The target was a GCN5-related N-acetyltransferase from Hyphomicrobiales.

Target sequence: MTDFQWVEKLAPEQYSEFHEFYSKEWWTSERTLDDVTHMLAHCDLLLFCLDAESRIAGFARVLTDFTFKAMVFDVIVSEKHRGQGLGQALVERILNQEKLKRVKSFELYCPERLVPFYEKLGFVKGTSSLLFNQR

Starting antibody Fv, numbered sequentially along its heavy (H:) and light (L:) chains: VH: QVQLVQSGAEVKKPGASVKVSCKAFGYTFTGDVIHWVRQAPGQGLEWVGWINPEFDVTNYAQKFQGRVTMTRDTSISTAYMELSRLRSDDTAVYYCAREPIDLMFLDIWGQGTMVTVSS VL: DIQMTQSPSSVSASVGDRVTIACRASESIEDLLNWYQQRPGKAPQLLIYAASTLQSGVPSRFSGSGSGTDFTLTINSLQPEDFATYYCQQSYSDTYTFGGGTKLEIK

This is the structural model for those sequences.
């Protein structure tokens, strides 16, 4: 019943709304509008979901070489719109992007509690270690 | 209204196979996951596995690996569970249930299908 | 492989009583614990998800609590329609598991 609009970029007047939406997550809460704006300008693919009032309901971003790997980051659904399958829809639209059709592997990081969610979308838990050099 | 309607009761002999259907109404079939759960007479609930109809991805409980196959036909919004090499201890009511994929619970259940395995 | 242990296996109670049902997981499942009610001859129905959140339409006399490994379902002021079997179920791992059930009978 609810219609969503899917876009790959935002108008400049939407950036403040996006920052408010984006900063509600525990891993994003301290990211400034300036840094978020810079991030949006440097992602290889952006995906936004807008509700019937053109308010931001969902987001995901991708970094990729368009051939071997695509890293999916920041799969976010607003609290208001959870339970409507938007998380699956965000990932499905990324996996089905024509310009990503050559990509051999789609990869992401998630907390343990979300592993079953992504496994239901066809992801498998890897065996490699994740190492950090934080600045 | 959102509902899941299952095929009718089955009586089978040991060694046979059974295929139970689960037809979805009132929601987008490929948007959610279908689980299968069984209940032997007088016993508790036992998870069999799930299928995501959009991606045709499945996961089965270890106990059923090699004997269960879950499929779907998206054109008629129907999921299927087939169990082969039936034994008498496979006698149970088999339920399908919907999981809204981002909510991690089973909110809508089918009415159940009794499968009786007897000599 | 996460085992869910319910206790007690059965309870006799009267209308108006308060009943508490326990569920223990063999390892931490955070708050990914659901409760279902099954009336005789019927399919299970979701009561509570995420340990403590009531499903839409569930009366407020039902409540859930806990996190990690220890969880409880509480029914305040039992009604005749509450006499049923209750199951806990974890959704933390990729293989869902149910508790053995608690049958609530009229005294």
């Amino acid at each position: 019943m609810t219609d969503f609009q899917w876009v790959e970029k935002l108008a400049p007047e939407q950036y403040s709304e996006f920052h408010e939406f984006y900063s509600k997550e525990w891993w994003t809460s301290e990211r400034t509008l300036d840094d978020v704006t810079h991030m949006l300008a440097h992602c290889d693919l952006l995906l936004f979901c807008l509700d019937a009032e053109s308010r931001i309901a969902g987001f995901a971003r991708v970094l990729t070489d368009f051939t071997f790997k695509a890293m999916v980051f920041d799969v976010i659904v607003s609290e208001k719109h959870r339970g409507q399958g938007l998380g699956q829809a965000l990932v499905e639209r990324i996996l089905n992007q024509e310009k990503l059709k050559r990509v051999k592997s789609f990869e992401l990081y998630c907390p343990e509690r979300l592993v079953p969610f992504y496994e239901k979308l066809g992801f498998v838990k890897g065996t490699s270690s994740l190492l950090f050099n934080q600045r | 209204q959102v509902q899941l309607v299952q095929s009718g009761a089955e009586v089978k002999k040991p060694g046979a196979s059974v295929k139970v259907s689960c037809k979805a109404f009132g929601y987008t079939f490929t948007g959610d996951v279908i689980h299968w759960v069984r209940q032997a007479p007088g016993q508790g609930l036992e998870w069999v596995g799930w299928i995501n109809p959009e991606f045709d991805v499945t996961n089965y409980a270890q106990k059923f690996q090699g004997r269960v196959t879950m499929t779907r036909d998206t054109s008629i919004s129907t999921a299927y569970m087939e169990l082969s090499r039936l034994r008498s201890d496979d006698t149970a009511v088999y339920y399908c249930a919907r999981e809204p994929i981002d909510l991690m619970f089973l909110d809508i259940w089918g009415q159940g299908t009794m499968v009786t395995v007897s000599s | 492989d996460i085992q869910m242990t319910q206790s007690p296996s059965s309870v006799s109670a009267s209308v108006g009583d308060r009943v508490t049902i326990a569920c223990r997981a063999s390892e931490s499942i955070e708050d990914l614990l659901n409760w279902y009610q099954q009336r005789p001859g019927k399919a299970p129905q979701l009561l509570i998800y995420a340990a403590s959140t009531l499903q839409s339409g569930v009366p407020s006399r039902f409540s859930g609590s806990g996190s990690g490994t220890d969880f409880t379902l509480t029914i305040n002021s039992l009604q005749p329609e509450d006499f049923a079997t209750y199951y806990c179920q974890q959704s933390y791992s990729d293989t869902y598991t149910f508790g053995g059930g608690t049958k609530l009978e009229i005294k």

All structures and outcomes described here were predicted computationally, not measured.

## Design 1

In the H:E54Q + H:I101L + L:L32Y variant, predicted binding was weaker than in the parent, the best design so far. In the parent, H:Glu54 lay against target Glu92, H:Ile101 against Gln88, Phe117 and Lys120, and L:Leu32 against Arg113. The variant could not be placed reliably, and no single change could be blamed.

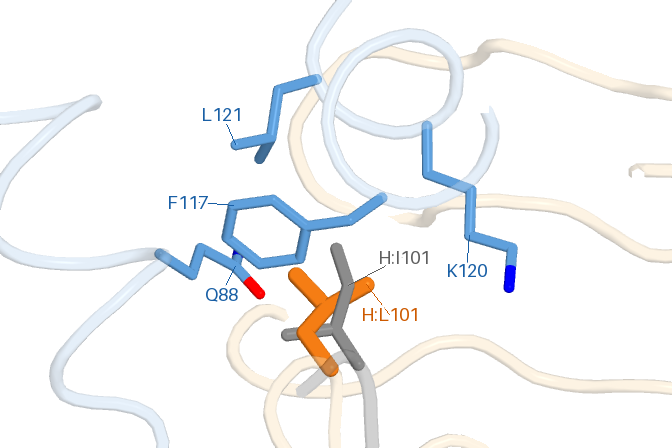
H:I101L, with the old side chain gray, the new one orange, and target Gln88, Phe117, Lys120 and Leu121 blue. The close-ups each come from a single predicted structure, whose polar contacts are dashed; the discussion ignores those that don't recur across predictions.

## Design 2

The prediction for L:Y96Q placed it below the parent. L:Tyr96, in CDR-L3, had hydrogen-bonded to target Lys120. The shorter glutamine may have been unable to reach the lysine, although the modelled complex was too uncertain to show this.

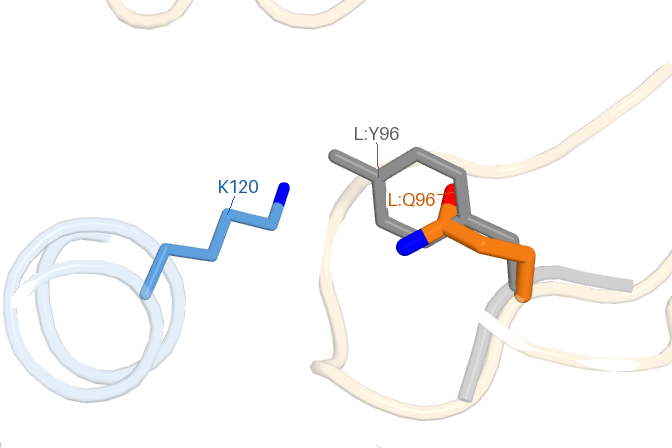
L:Y96Q beside target Lys120.

## Design 3

Applied to the parent, H:V33T + L:L32N + L:D94R disfavored predicted binding. Two nonpolar contacts, H:Val33 on target Lys120 and L:Leu32 on Arg113, gave way to polar residues. Their loss may have outweighed any benefit of a positive charge near target Glu119, but there was no dependable structure to check.

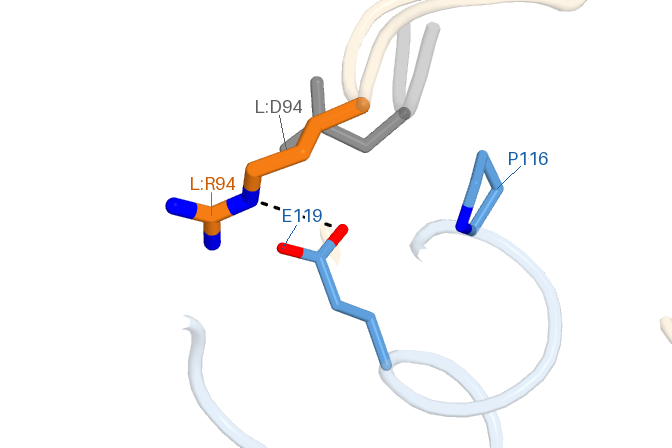
L:D94R with target Pro116 and Glu119.

## Design 4

The computed effect of H:E54Y on binding was favorable, and this design became the parent. H:Glu54, in CDR-H2, had held a negative charge close to Glu92 on a target helix. Tyrosine kept the packing and added a hydrogen bond to Glu92, probably turning a repulsion into an attraction.

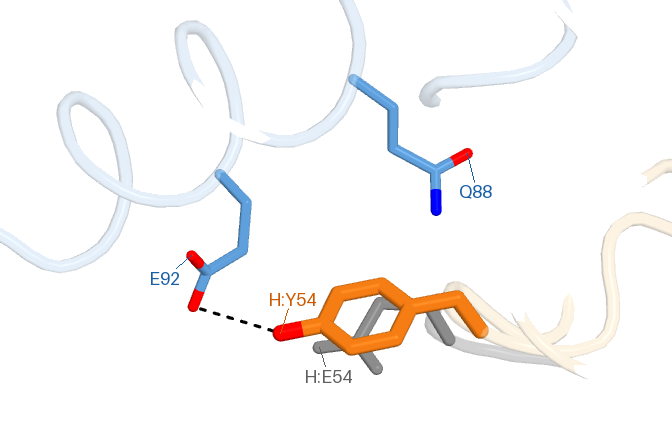
H:E54Y with target Gln88 and Glu92.

## Design 5

The L:D31T change compromised predicted affinity. L:Asp31, in CDR-L1, had formed a salt bridge with target Arg113, whereas the neutral threonine found no lasting partner. Neighboring L:Leu32 also lost its contact with Arg113, suggesting that the bridge helped hold the arginine in place.

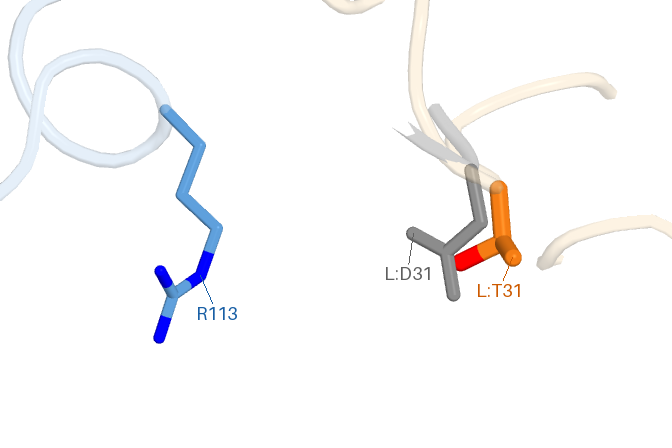
L:D31T beside target Arg113.

## Design 6

Given H:V33A, the variant was expected to surpass the parent in binding, and the change was kept. Both valine and alanine at this CDR-H1 position rested against target Lys120, so the contacts did not explain the gain. The smaller side chain may have left the lysine more room.

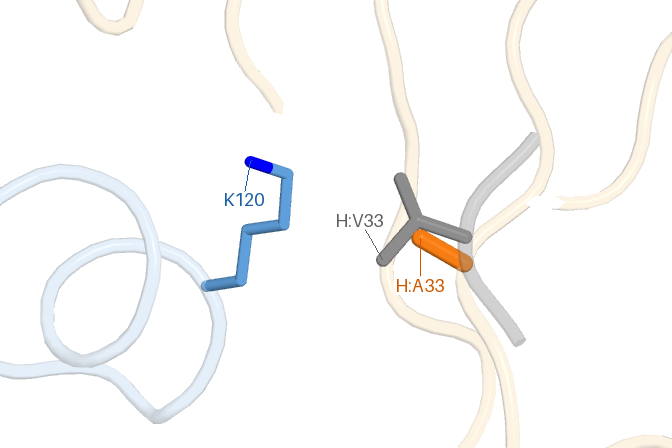
H:V33A beside target Lys120.

## Design 7

In the H:D102N variant, modelled binding was far weaker than in the parent. H:Asp102, in CDR-H3, had hydrogen-bonded to the backbone of target Gly83, bonded through its own backbone to Arg82, and leaned on Phe117. Asparagine is similar in size but neutral, so the carboxylate itself probably mattered, though the variant's placement was unresolved.

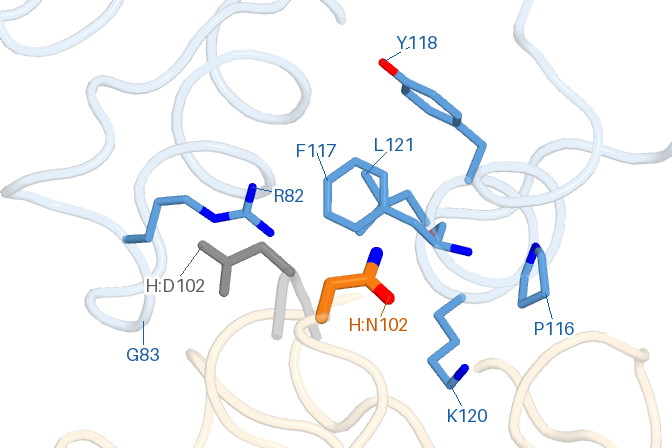
H:D102N laid onto the earlier design's pose, with target residues including Arg82, Gly83 and Phe117.

## Design 8

The prediction for L:L32W placed it far below the parent. Tryptophan lay against target Arg113 as leucine had, but L:Glu30 lost its packing there. H:Ala33 also left Lys120, and H:Met104 moved from Leu114 to Phe117. The bulky ring seemed to disturb the fit of both chains.

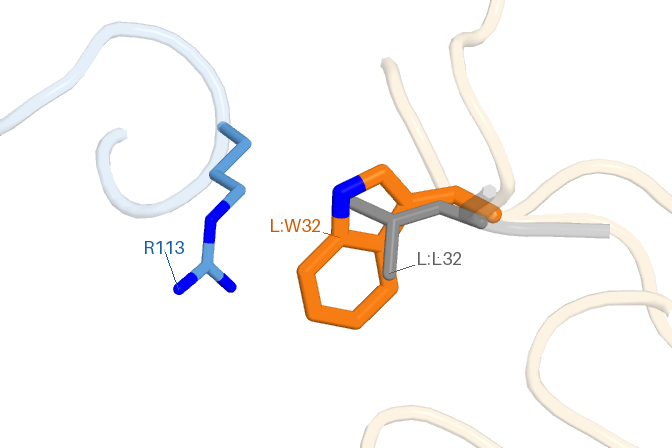
L:L32W beside target Arg113.

## Design 9

Applied to the parent, H:N52Y + H:D102Q + L:L32E strongly disfavored predicted binding. H:Tyr52 kept a hydrogen bond to target Gln88 and gained one to Glu92, but lost the bond to the Lys120 backbone, while H:Tyr54 lost its own to Glu92. H:Gln102 traded the aspartate's contacts for packing against Gly85, and L:Glu32 only grazed Arg113. The new contacts evidently failed to repay the losses, though each change's share was unknown.

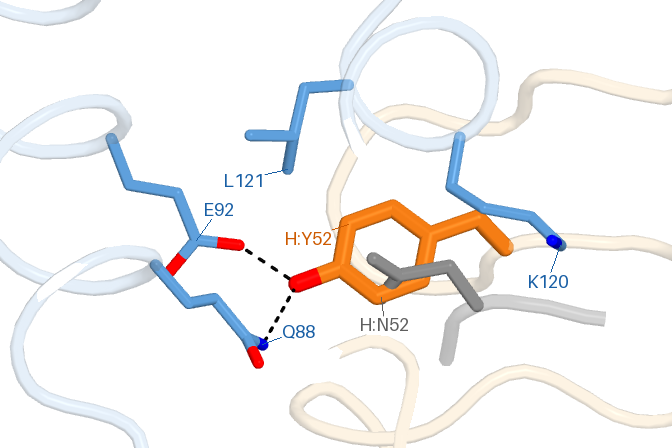
H:N52Y with target Gln88, Glu92, Lys120 and Leu121.

## Design 10

The computed effect of H:T28F on binding was about neutral, and the parent was retained. Neither residue at this CDR-H1 position engaged the target consistently, so the added hydrophobic surface presumably had nothing to cover.

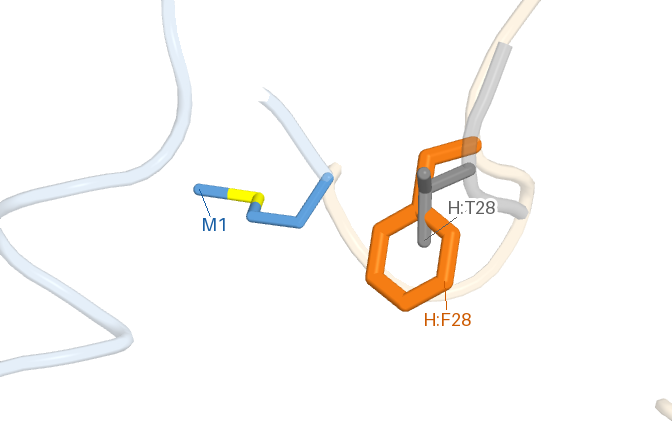
H:T28F with target Met1.

## Design 11

The L:D94S change boosted predicted affinity and was carried forward. L:Asp94, in CDR-L3, had touched target Pro116 and Glu119, bringing two negative charges together. Serine instead hydrogen-bonded to Glu119. As at H:54, a neutral hydroxyl appeared to suit a target glutamate better than another acid did.

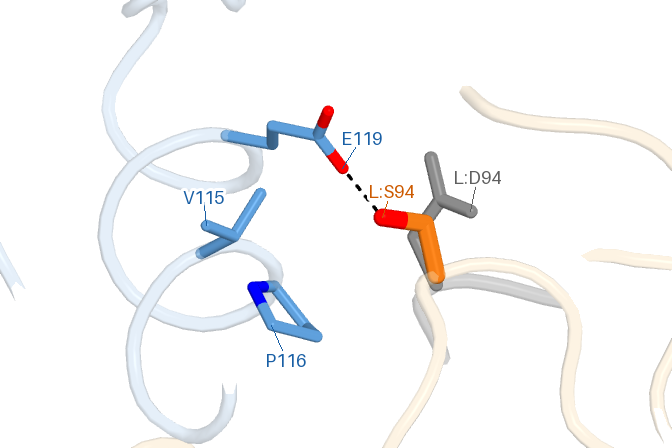
L:D94S with target Val115, Pro116 and Glu119.

## Design 12

Given L:L32Y, the variant was expected to fall far short of the parent in binding. Tyrosine kept the packing against target Arg113 and added a hydrogen bond, but the salt bridge from L:Glu30 to that arginine disappeared. Among other shifts, H:Asp102 left Phe117 and H:Met104 again left Leu114. Together with the tryptophan result, this suggested that aromatic rings were too large here.

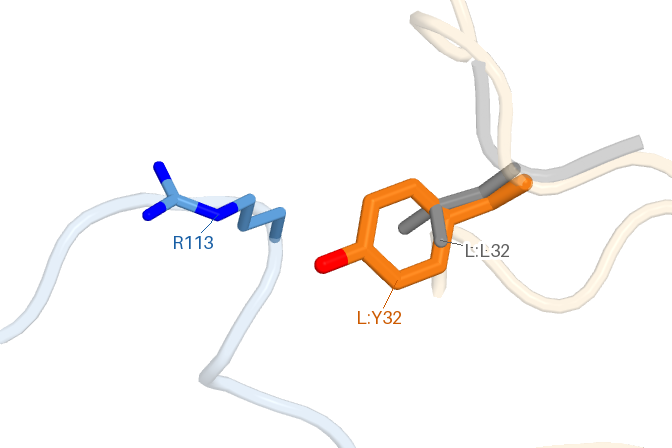
L:L32Y beside target Arg113.

## Design 13

In the H:F55W + H:D102G + H:M104I variant, predicted binding was far weaker than in the parent. H:Phe55 had nestled against target Gln88, Glu92, Leu95 and Leu121, and H:Met104 against Leu114, while H:Asp102 had bonded to the Gly83 backbone. No reliable complex emerged. Losing the aspartate was a plausible cause, given H:D102N, but the other changes could have contributed.

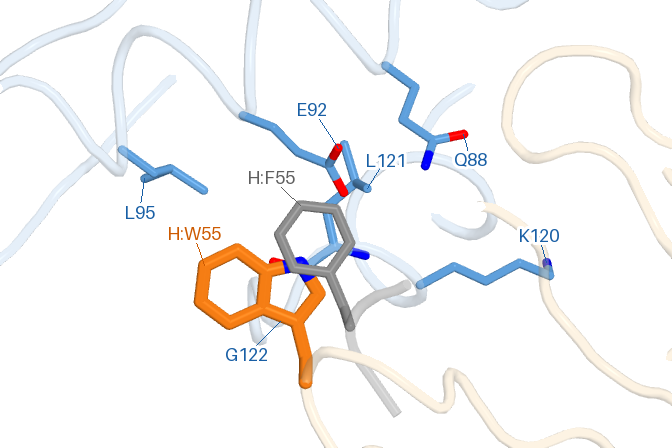
H:F55W with target residues including Gln88, Glu92, Leu95 and Leu121.

## Design 14

The prediction for H:N52I placed it far below the parent. H:Asn52, in CDR-H2, had hydrogen-bonded to both target Gln88 and the backbone of Lys120. An isoleucine side chain can make neither bond, which probably accounted for the drop, although the variant's position on the target was uncertain.

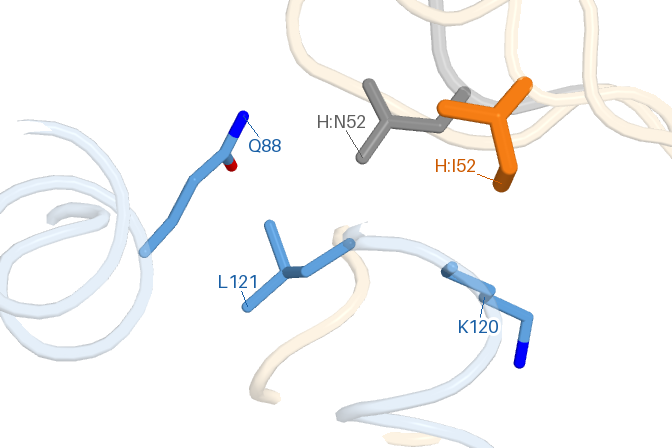
H:N52I with target Gln88, Lys120 and Leu121.

## Design 15

Applied to the parent, H:G31S + H:D32Y + H:D56G favored predicted binding, and all three changes were kept. In CDR-H1, H:Tyr32 hydrogen-bonded to the backbone of target Gly83, where aspartate had made no stable contact, and H:Pro100 also settled against Gly83. H:31 touched the target only lightly before and after, and H:56 stayed unengaged. The tyrosine's longer reach was a likely explanation, but it was never tested alone.

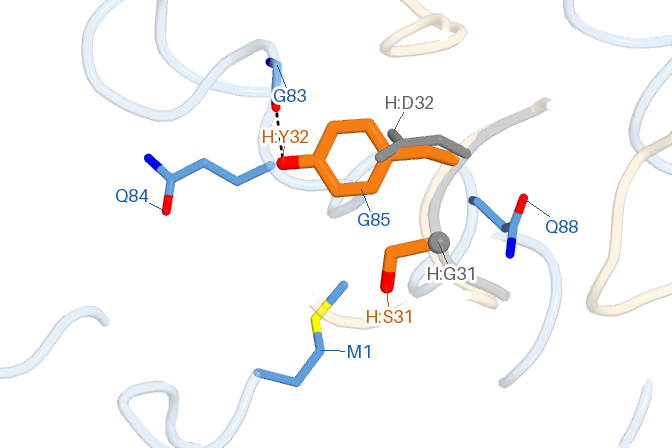
H:G31S + H:D32Y with target Met1, Gly83, Gln84, Gly85 and Gln88.

## Design 16

The computed effect of H:A33D + H:Y54Q + H:P100H on binding was strongly detrimental. H:Asp33 gained a salt bridge to target Lys120, while H:Gln54 and H:His100 preserved the contacts with Glu92 and Gly83. However, H:Tyr32 lost its bond to Gly83, H:Leu103 left Arg82, and H:Asp102 left Phe117. Replacing the rigid proline may have reshaped CDR-H3, or aspartate may have crowded the lysine; the combined changes left this open.

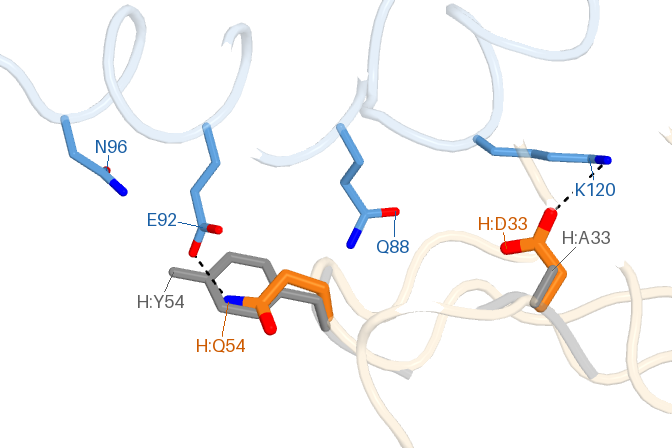
H:Y54Q + H:A33D with target Gln88, Glu92, Asn96 and Lys120.

## The final design and the target's preferences

Design 15 was the best overall, with predicted binding far better than at the start. It carried H:G31S + H:D32Y + H:V33A + H:E54Y + H:D56G + L:D94S.

Final sequence: VH: QVQLVQSGAEVKKPGASVKVSCKAFGYTFTSYAIHWVRQAPGQGLEWVGWINPYFGVTNYAQKFQGRVTMTRDTSISTAYMELSRLRSDDTAVYYCAREPIDLMFLDIWGQGTMVTVSS VL: DIQMTQSPSSVSASVGDRVTIACRASESIEDLLNWYQQRPGKAPQLLIYAASTLQSGVPSRFSGSGSGTDFTLTINSLQPEDFATYYCQQSYSSTYTFGGGTKLEIK

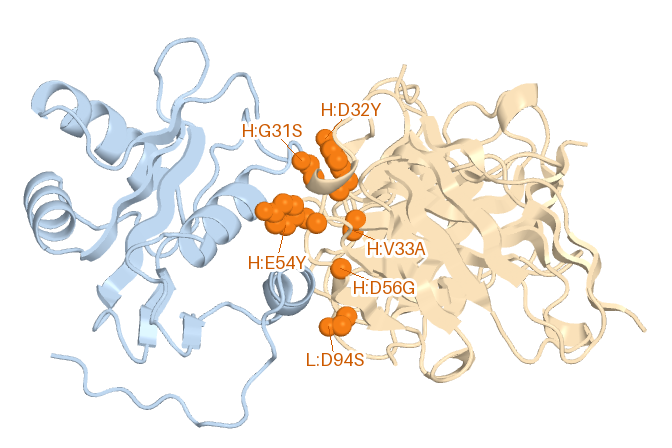
The final complex, with the target pale blue, the binder pale orange, and side chains that differ from the start as orange spheres.

The predictions favored a binder that surrounded target Lys120, with an acid at H:99, hydrogen bonds from H:Asn52 and L:Tyr96, packing from H:Trp50 and H:Ile101, and a small alanine at H:33. Nearby, H:Phe55 covered target Leu95 and Leu121. Opposite target Glu92 and Glu119, neutral hydroxyls at H:54 and L:94 were preferred to acids.

Target Arg113 was best served by acids at L:30 and L:31, with leucine at L:32. The target loop at Gly83 was matched by side chains that bonded to its backbone, H:Asp102 and, less certainly, H:Tyr32.

The predictions argued against aromatic bulk at L:32, against removing the charge at L:31 or H:102, and against giving up the hydrogen bonds of H:Asn52 or L:Tyr96. An added hydrogen bond or salt bridge did not rescue designs that lost several established contacts.